# Fitting a helix to a GntR family regulator

A binder for this site has to cover aromatic and aliphatic side chains that sit among charged groups and exposed loop backbone. Burying the greasy parts can be rewarding, but stripping water from the polar parts is costly unless they gain new partners. The target was a GntR family transcriptional regulator from Bryobacterales, possibly one domain of the protein, and the binder was a 77-residue minibinder.

Target sequence: MSAQAKPGKDSVLRARSFREELVIYLQQDIITGVSQPGQRIVERELIARFGVSSIPVREALQDLESRGLLTRKLNHGYTVVQLTYEDAQRICELRRLLEPKVVQWAAERITGEEIEGLERQLEQFDETVRGGDMAAFFHADLLFHRLIWQASGNPYAAKALESSMGPLFAAGLARNERDTKAEKAAAIDRPAEVEKHRRMMRAIKAGDGERAARELLEIAAGFERQFQRDE

Starting binder: DEVAELERRLAARQASLRRQIAAVEAQIQAYEDAGEGSEDNEPYVRLRNRAGILKMKLERSEVLGGRRLRSLRRRAA

Here is the predicted structure of the unmutated complex.
């Protein structure tokens, strides 16, 4: 994680490197389920597909590992994180302890520019209800939360959530798709989920950290039910 | 209709990306034909990275666009 840099004209003018693009590409594939949990990501295959040297590919894979989206296994290279039910429950425990506080800090600190970013992301999230598939819905949901973590003023808490919540959302999508195929899943009421996030957004805009944390806990409890055992 | 419009937009974007890839690959080939396709040749490496970025964008358009089309078709049925 780099030091907080002032974004501005230089950020707009600088093109993203191949390494940065590869991180974005593979992260999106993992979170949307194009790359499935447990799937191997092979450095040599990426090099051959894109025709580039090994250094930027290796750096991108290391970055994805640091974000919790890949694990490195001895003699097998990288694989997409695959969470057990117990793993997901442990992450949900962390979420319940940490994210409400992070949301509260964000509500106390958020700037006007950051509020505008959240509003744009909420609009994109709402758009996935009408036109997007379930993967787009899960991804837009995660991106909304990420903006809040980044607004909290605590980069260590933000990183802790980043490294655990991406894998959790990927696992939730995979669970939903499997259960839908088996005709076991209750339909997600996507408009209602967006409305819950809109209520949290309103609390954040009002600077009401305690209400924002309560709305977050309702959102998290609903999401966590995806990882309860089928008994 | 909505499916036909998305199909047209995706096809146009993918065709544009393929044309850009072909143009960059022709420049890469010119360096290689001239014996200048070295990892130490910064212009050559930049062209390869640019082709890589375009290929990533094309794959994303094909995969995620395909998912979106399937989703819309299911709702239309």

Nothing here was measured: all structures and binding effects are computational predictions.

The starting binder touched the target through its second helix. Binder M56 lay against the target's F18, E21, L22, Y25 and F50, flanked by N49, I53 and K55, while binder R48, R67 and R75 hydrogen-bonded to target backbone. Each round mutated the best design so far, called the baseline. Mutations always refer to binder residues.

## Round 1: S71A

Binding after S71A was predicted to be about the same. The serine had only grazed the target's G132 and D133, and alanine rested against G132. Elsewhere, binder R60 and R68 gained packing on target Q28 and D133 respectively, while binder E59 lost its packing on Y25. The hydroxyl apparently contributed little, and the baseline was kept.

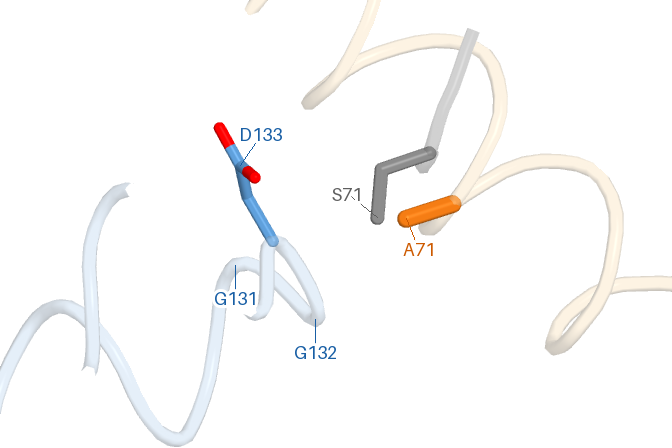
S71A beside target G131, G132 and D133, with the old side chain gray, the new one orange and target residues blue. Dashes in these pictures mark polar contacts in a single prediction; the text goes by what most predictions agree on, which may be fewer bonds.

## Round 2: R48N/G52I

When R48N/G52I was introduced, the modelled complex was weaker. R48 had hydrogen-bonded to the backbone of target G51, and G52 had lightly touched target F18 and F50. The variant had no reliable pose and was dropped. Asparagine may have been too short, or isoleucine too bulky, but the pair could not separate these explanations.

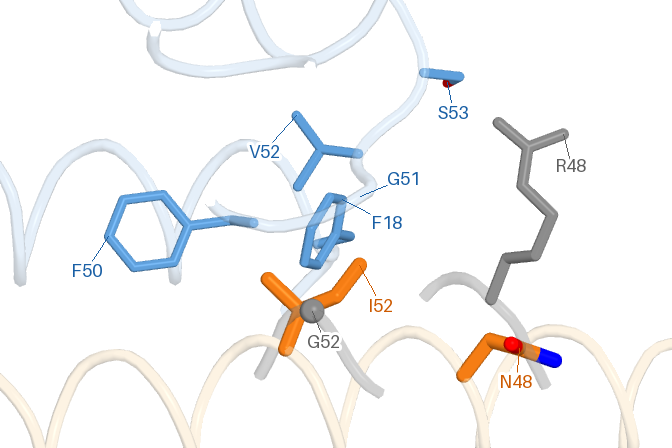
R48N/G52I with target F18, F50, G51, V52 and S53.

## Round 3: K57H/E59L

K57H/E59L was a predicted improvement and became the baseline. K57 had made no lasting contact, whereas histidine brushed target E21. E59 had formed a salt bridge with target R49 and both hydrogen-bonded to and leaned on target Y25. Leucine kept only the packing on Y25, and later models also placed it against the target's R49 and F50. A nonpolar side chain may suit this aromatic surface better than a carboxylate, though H57 could share the credit.

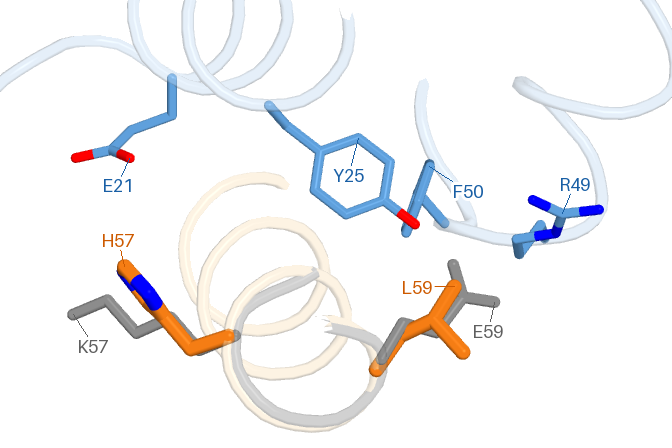
K57H/E59L with target E21, Y25, R49 and F50.

## Round 4: I53Y

Binding after I53Y was predicted to be far weaker. Isoleucine had sat against the target's F18 and E21, and with tyrosine no pose could be trusted. The long, rigid ring probably did not fit there, so I53 stayed.

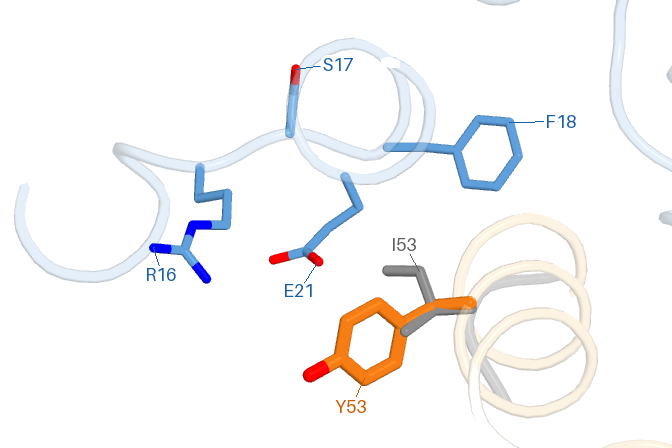
I53Y with target R16, S17, F18 and E21.

## Round 5: N49E

When N49E was introduced, the modelled complex was tighter, and the mutation was carried forward. Asparagine and glutamate both lay against target F18, so the contacts did not explain the gain. Glutamate generally favors helices more than asparagine does, which may have helped.

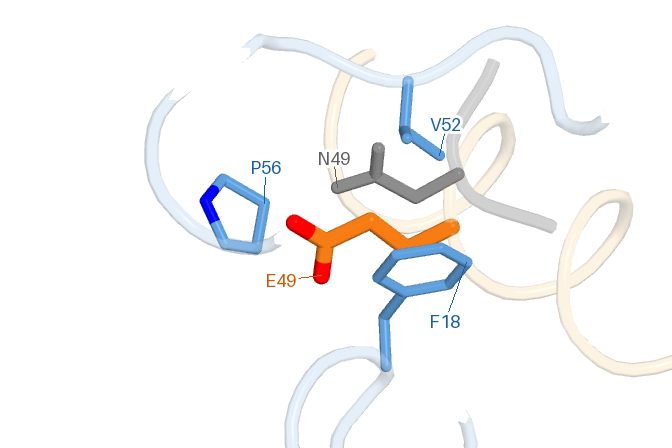
N49E with target F18, V52 and P56.

## Round 6: Q27V

Q27V brought essentially no predicted change from the baseline and was not kept. Position 27 lies in the binder's first helix, where neither glutamine nor valine held a contact with the target.

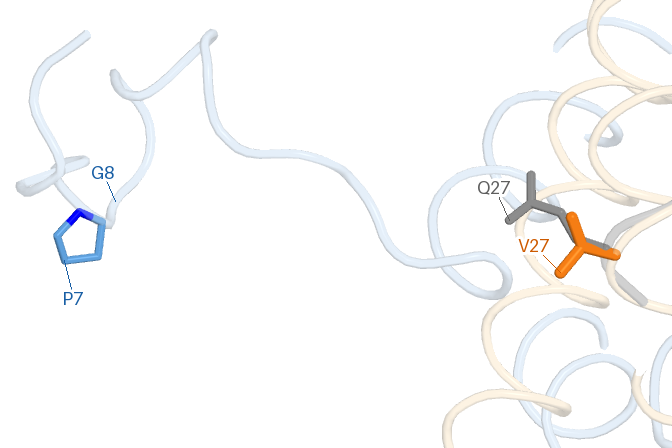
Q27V with target P7 and G8.

## Round 7: R48H/L59M

Binding after R48H/L59M was computed to be about the same. Histidine preserved the hydrogen bond to the backbone of target G51, and methionine covered the target's Y25, R49 and F50 as leucine had. Each replacement seemed able to do the old job, and the baseline stood.

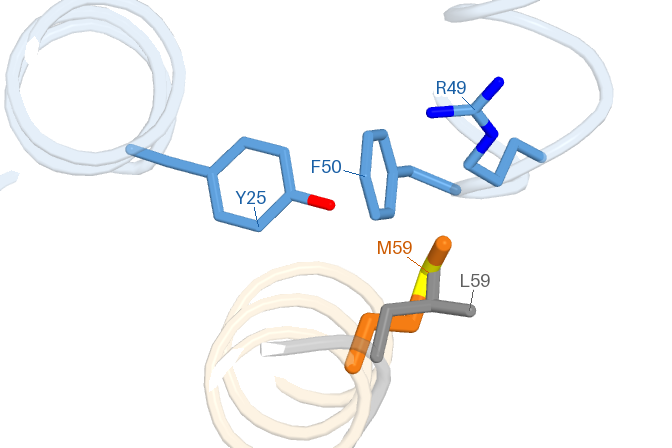
L59M with target Y25, R49 and F50.

## Round 8: K55Q/M56D

When K55Q/M56D was introduced, the modelled complex was much weaker. K55 had rested on target F50, and M56 had filled the space among target F18, E21, L22, Y25 and F50. The variant found no dependable pose and was discarded. A short, charged aspartate in that largely greasy patch, near E21, is the likelier culprit, although K55Q was never tested alone.

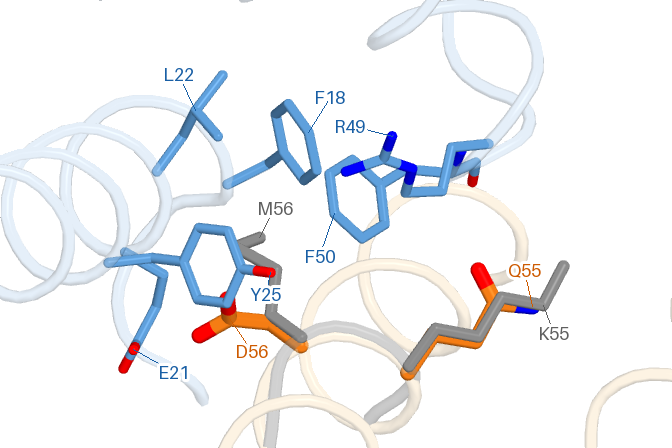
K55Q/M56D laid onto the earlier design's pose, with target F18, E21, L22, Y25, R49 and F50.

## Round 9: Q27R/S71H

Q27R/S71H was predicted to be level with the baseline and was not adopted. Position 27 again made no steady contact. H71 skimmed target G131 and G132, much as serine had skimmed G132. A hydrogen bond that binder H57 made to target E21 in the baseline disappeared, at no evident net cost.

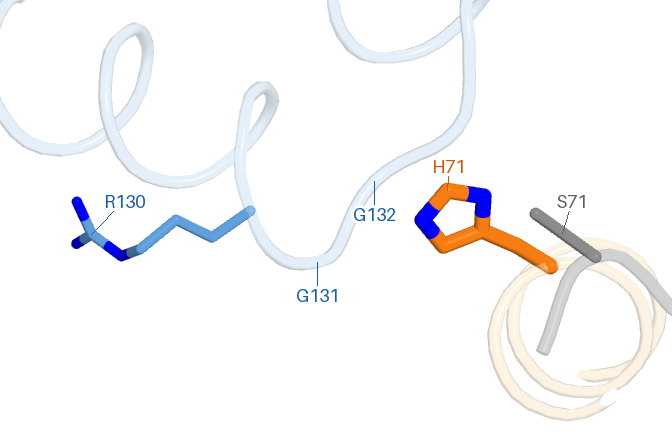
S71H with target R130, G131 and G132.

## Round 10: R60Q/L64Y

Binding after R60Q/L64Y was predicted to be stronger, making this the new baseline. Glutamine kept the hydrogen bond that R60 had made to target Q28, and packed against Y25 instead of Q28. L64 had simply leaned on Q28. Tyrosine spread across the target's Q28, T32 and V34, hydrogen-bonding to the backbone of Q28 and D29 and also to the D29 side chain and T32. A ring tipped with a hydroxyl plausibly suits this mixed surface, though the two mutations arrived together.

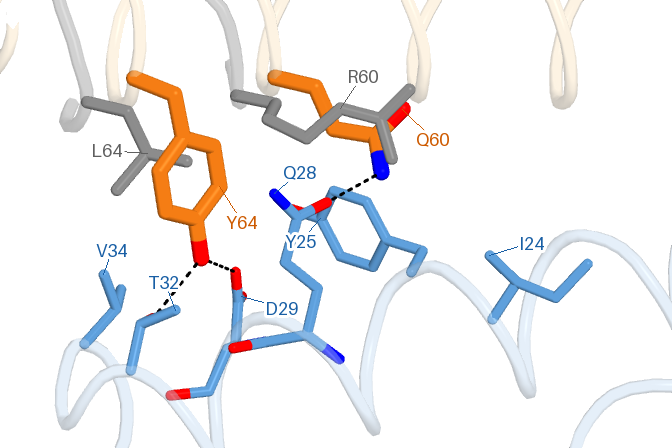
R60Q/L64Y with target I24, Y25, Q28, D29, T32 and V34.

## Round 11: V63L

When V63L was introduced, the modelled complex was hardly different. Leucine settled against target V34, which valine had only just reached in this baseline. The extra contact brought no clear benefit, and V63 stayed.

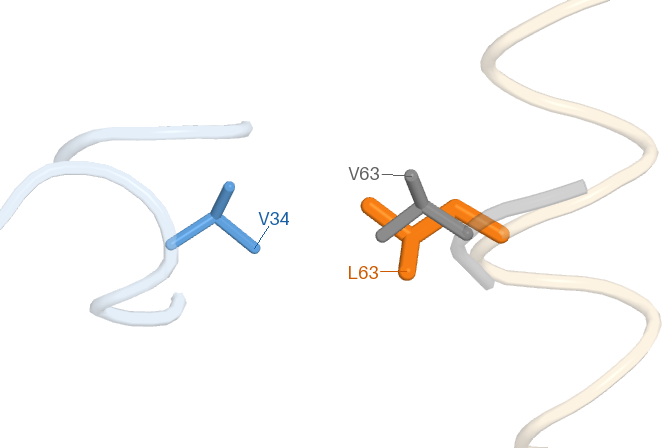
V63L with target V34.

## Round 12: E2W/E49W

E2W/E49W left predicted binding near the baseline and was not kept. Position 2, in the first helix, held no target contact before or after. W49 retained glutamate's contact with target F18 and added V52. There was evidently room for a large ring, but no apparent reward.

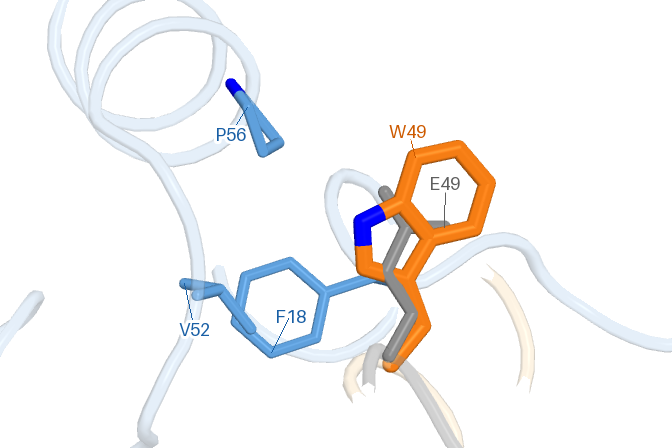
E49W with target F18, V52 and P56.

## Round 13: I53Q/R67T

Binding after I53Q/R67T was predicted to be weaker. Glutamine still lay on target F18 and E21, and added a hydrogen bond to the backbone of R16. Threonine lost the bond from R67 to the backbone of target T32 and merely grazed D133. That loss, or a more polar neighbor for F18, may have outweighed the new bond. Both mutations were dropped.

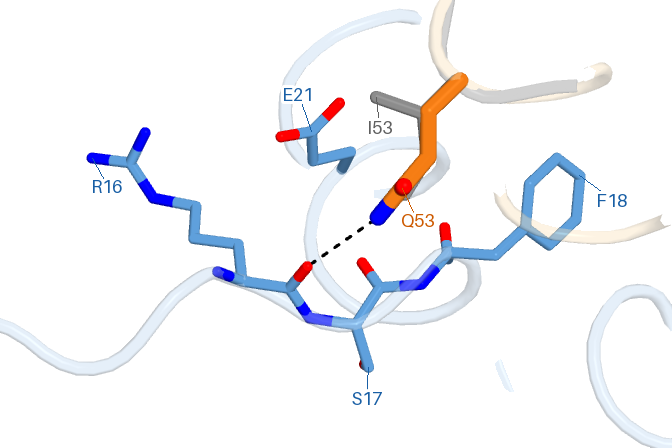
I53Q with target R16, S17, F18 and E21.

## Round 14: E49L/R75A

When E49L/R75A was introduced, the modelled complex was far weaker, and the baseline stood. Leucine kept the contact with target F18 and added V52, as tryptophan had done without apparent harm. R75 had hydrogen-bonded to the backbone of target R130, despite lying near its like charge, and alanine lost contact altogether. Losing that attachment may have mattered, but neither mutation was isolated.

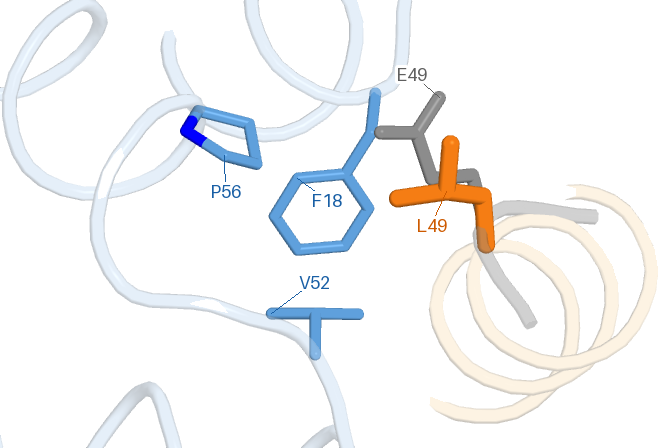
E49L with target F18, V52 and P56.

## Round 15: Y64V

Y64V was a predicted step back from the baseline. Valine only brushed target Q28 and D133, giving up tyrosine's hydrogen bonds and its packing across Q28, T32 and V34. Binder R67 gained contact with target A135, while binder L59 lost contact with target R49. This single mutation supported the value of Y64, which stayed.

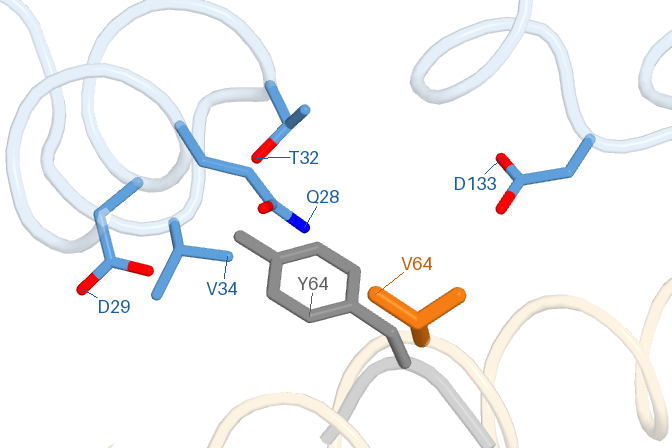
Y64V with target Q28, D29, T32, V34 and D133.

## Round 16: E2G/R75N

Binding after E2G/R75N was computed to be about the same, and the baseline was retained. Position 2 still had no steady contact. Asparagine lightly touched target R130, G131 and G132, losing both arginine's hydrogen bond and its like-charge encounter. Those losses may have offset each other. The bond therefore looked dispensable, leaving the large drop in round 14 unexplained by contacts.

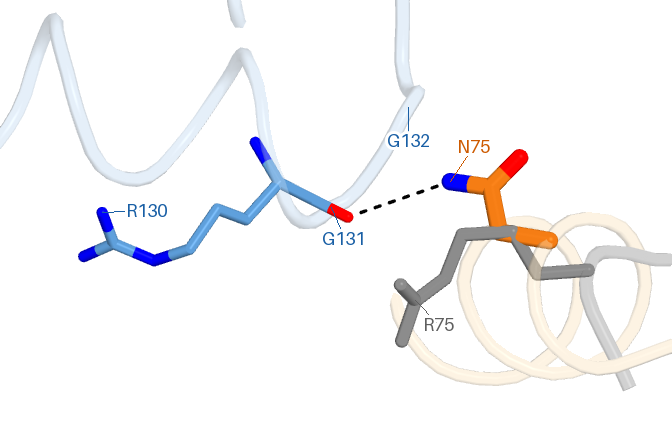
R75N with target R130, G131 and G132.

## Round 17: M56F

When M56F was introduced, the modelled complex was much weaker, so M56 stayed. Methionine had nestled among target F18, E21, L22, Y25 and F50, whereas phenylalanine gave no credible pose. Both are hydrophobic, which suggests that shape mattered: a flexible chain can bend where a rigid ring cannot.

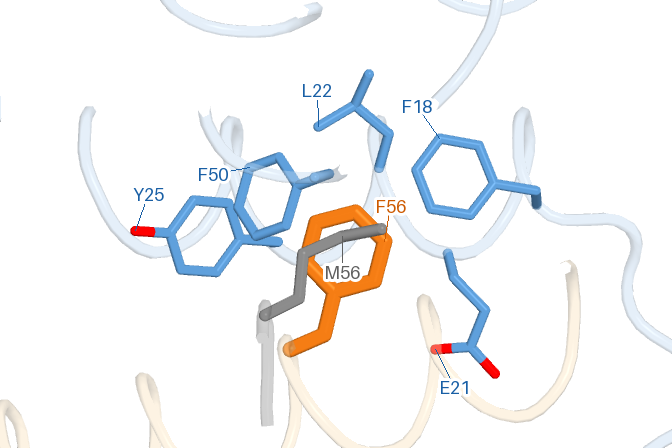
M56F with target F18, E21, L22, Y25 and F50.

## Round 18: G52L

G52L was a large predicted regression and was rejected. Glycine had sat just within reach of target F18 and F50, and leucine left the binder without a reliable pose. Together with round 2, this suggests that the helix passes too close to those rings to fit a bulky side chain.

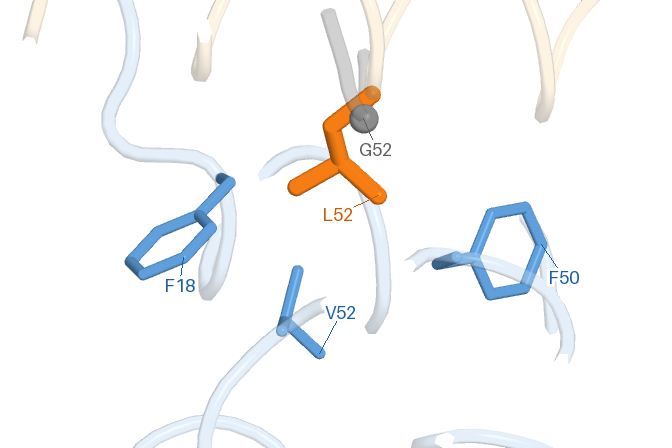
G52L with target F18, F50 and V52.

## The final design

The best design came from round 10 and carried N49E/K57H/E59L/R60Q/L64Y. Its predicted binding was far better than that of the starting binder, and its interface was modelled with confidence.

Final binder: DEVAELERRLAARQASLRRQIAAVEAQIQAYEDAGEGSEDNEPYVRLRERAGILKMHLLQSEVYGGRRLRSLRRRAA

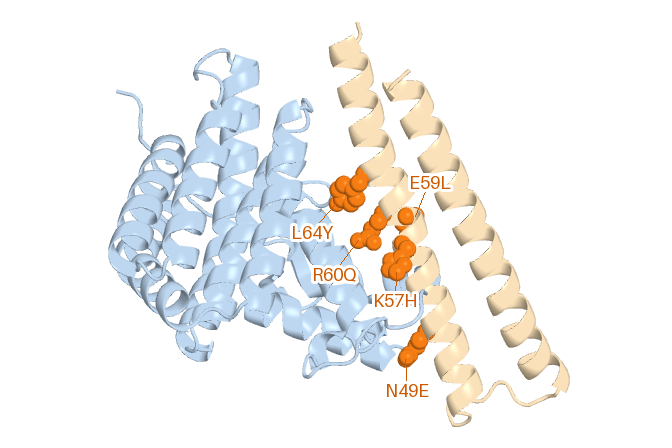
The final complex, with the target pale blue, the binder pale orange and side chains that differ from the start as orange spheres.

## What this target wants

The predictions favor a close fit around the target's F18, Y25 and F50. On the binder, that means glycine at 52, a compact hydrophobe such as isoleucine at 53, flexible methionine at 56, and leucine or methionine at 59. They also favor tyrosine at 64, where it can both pack and hydrogen-bond around target Q28, D29 and T32.

Around that core, the models favor glutamate over asparagine at binder position 49, with tryptophan tolerated. H57 and Q60 arrived in beneficial pairs, so their individual worth is uncertain. It seems prudent to keep K55, R67 and arginine or histidine at 48, and a polar residue at 75. Positions 2, 27, 63 and 71 were indifferent to the replacements tried.

The predictions argue against bulk at 52, aromatic rings at 53 or 56, shrinking Y64 to valine, and probably a charge at 56. Extra contacts alone did not ensure better predicted binding.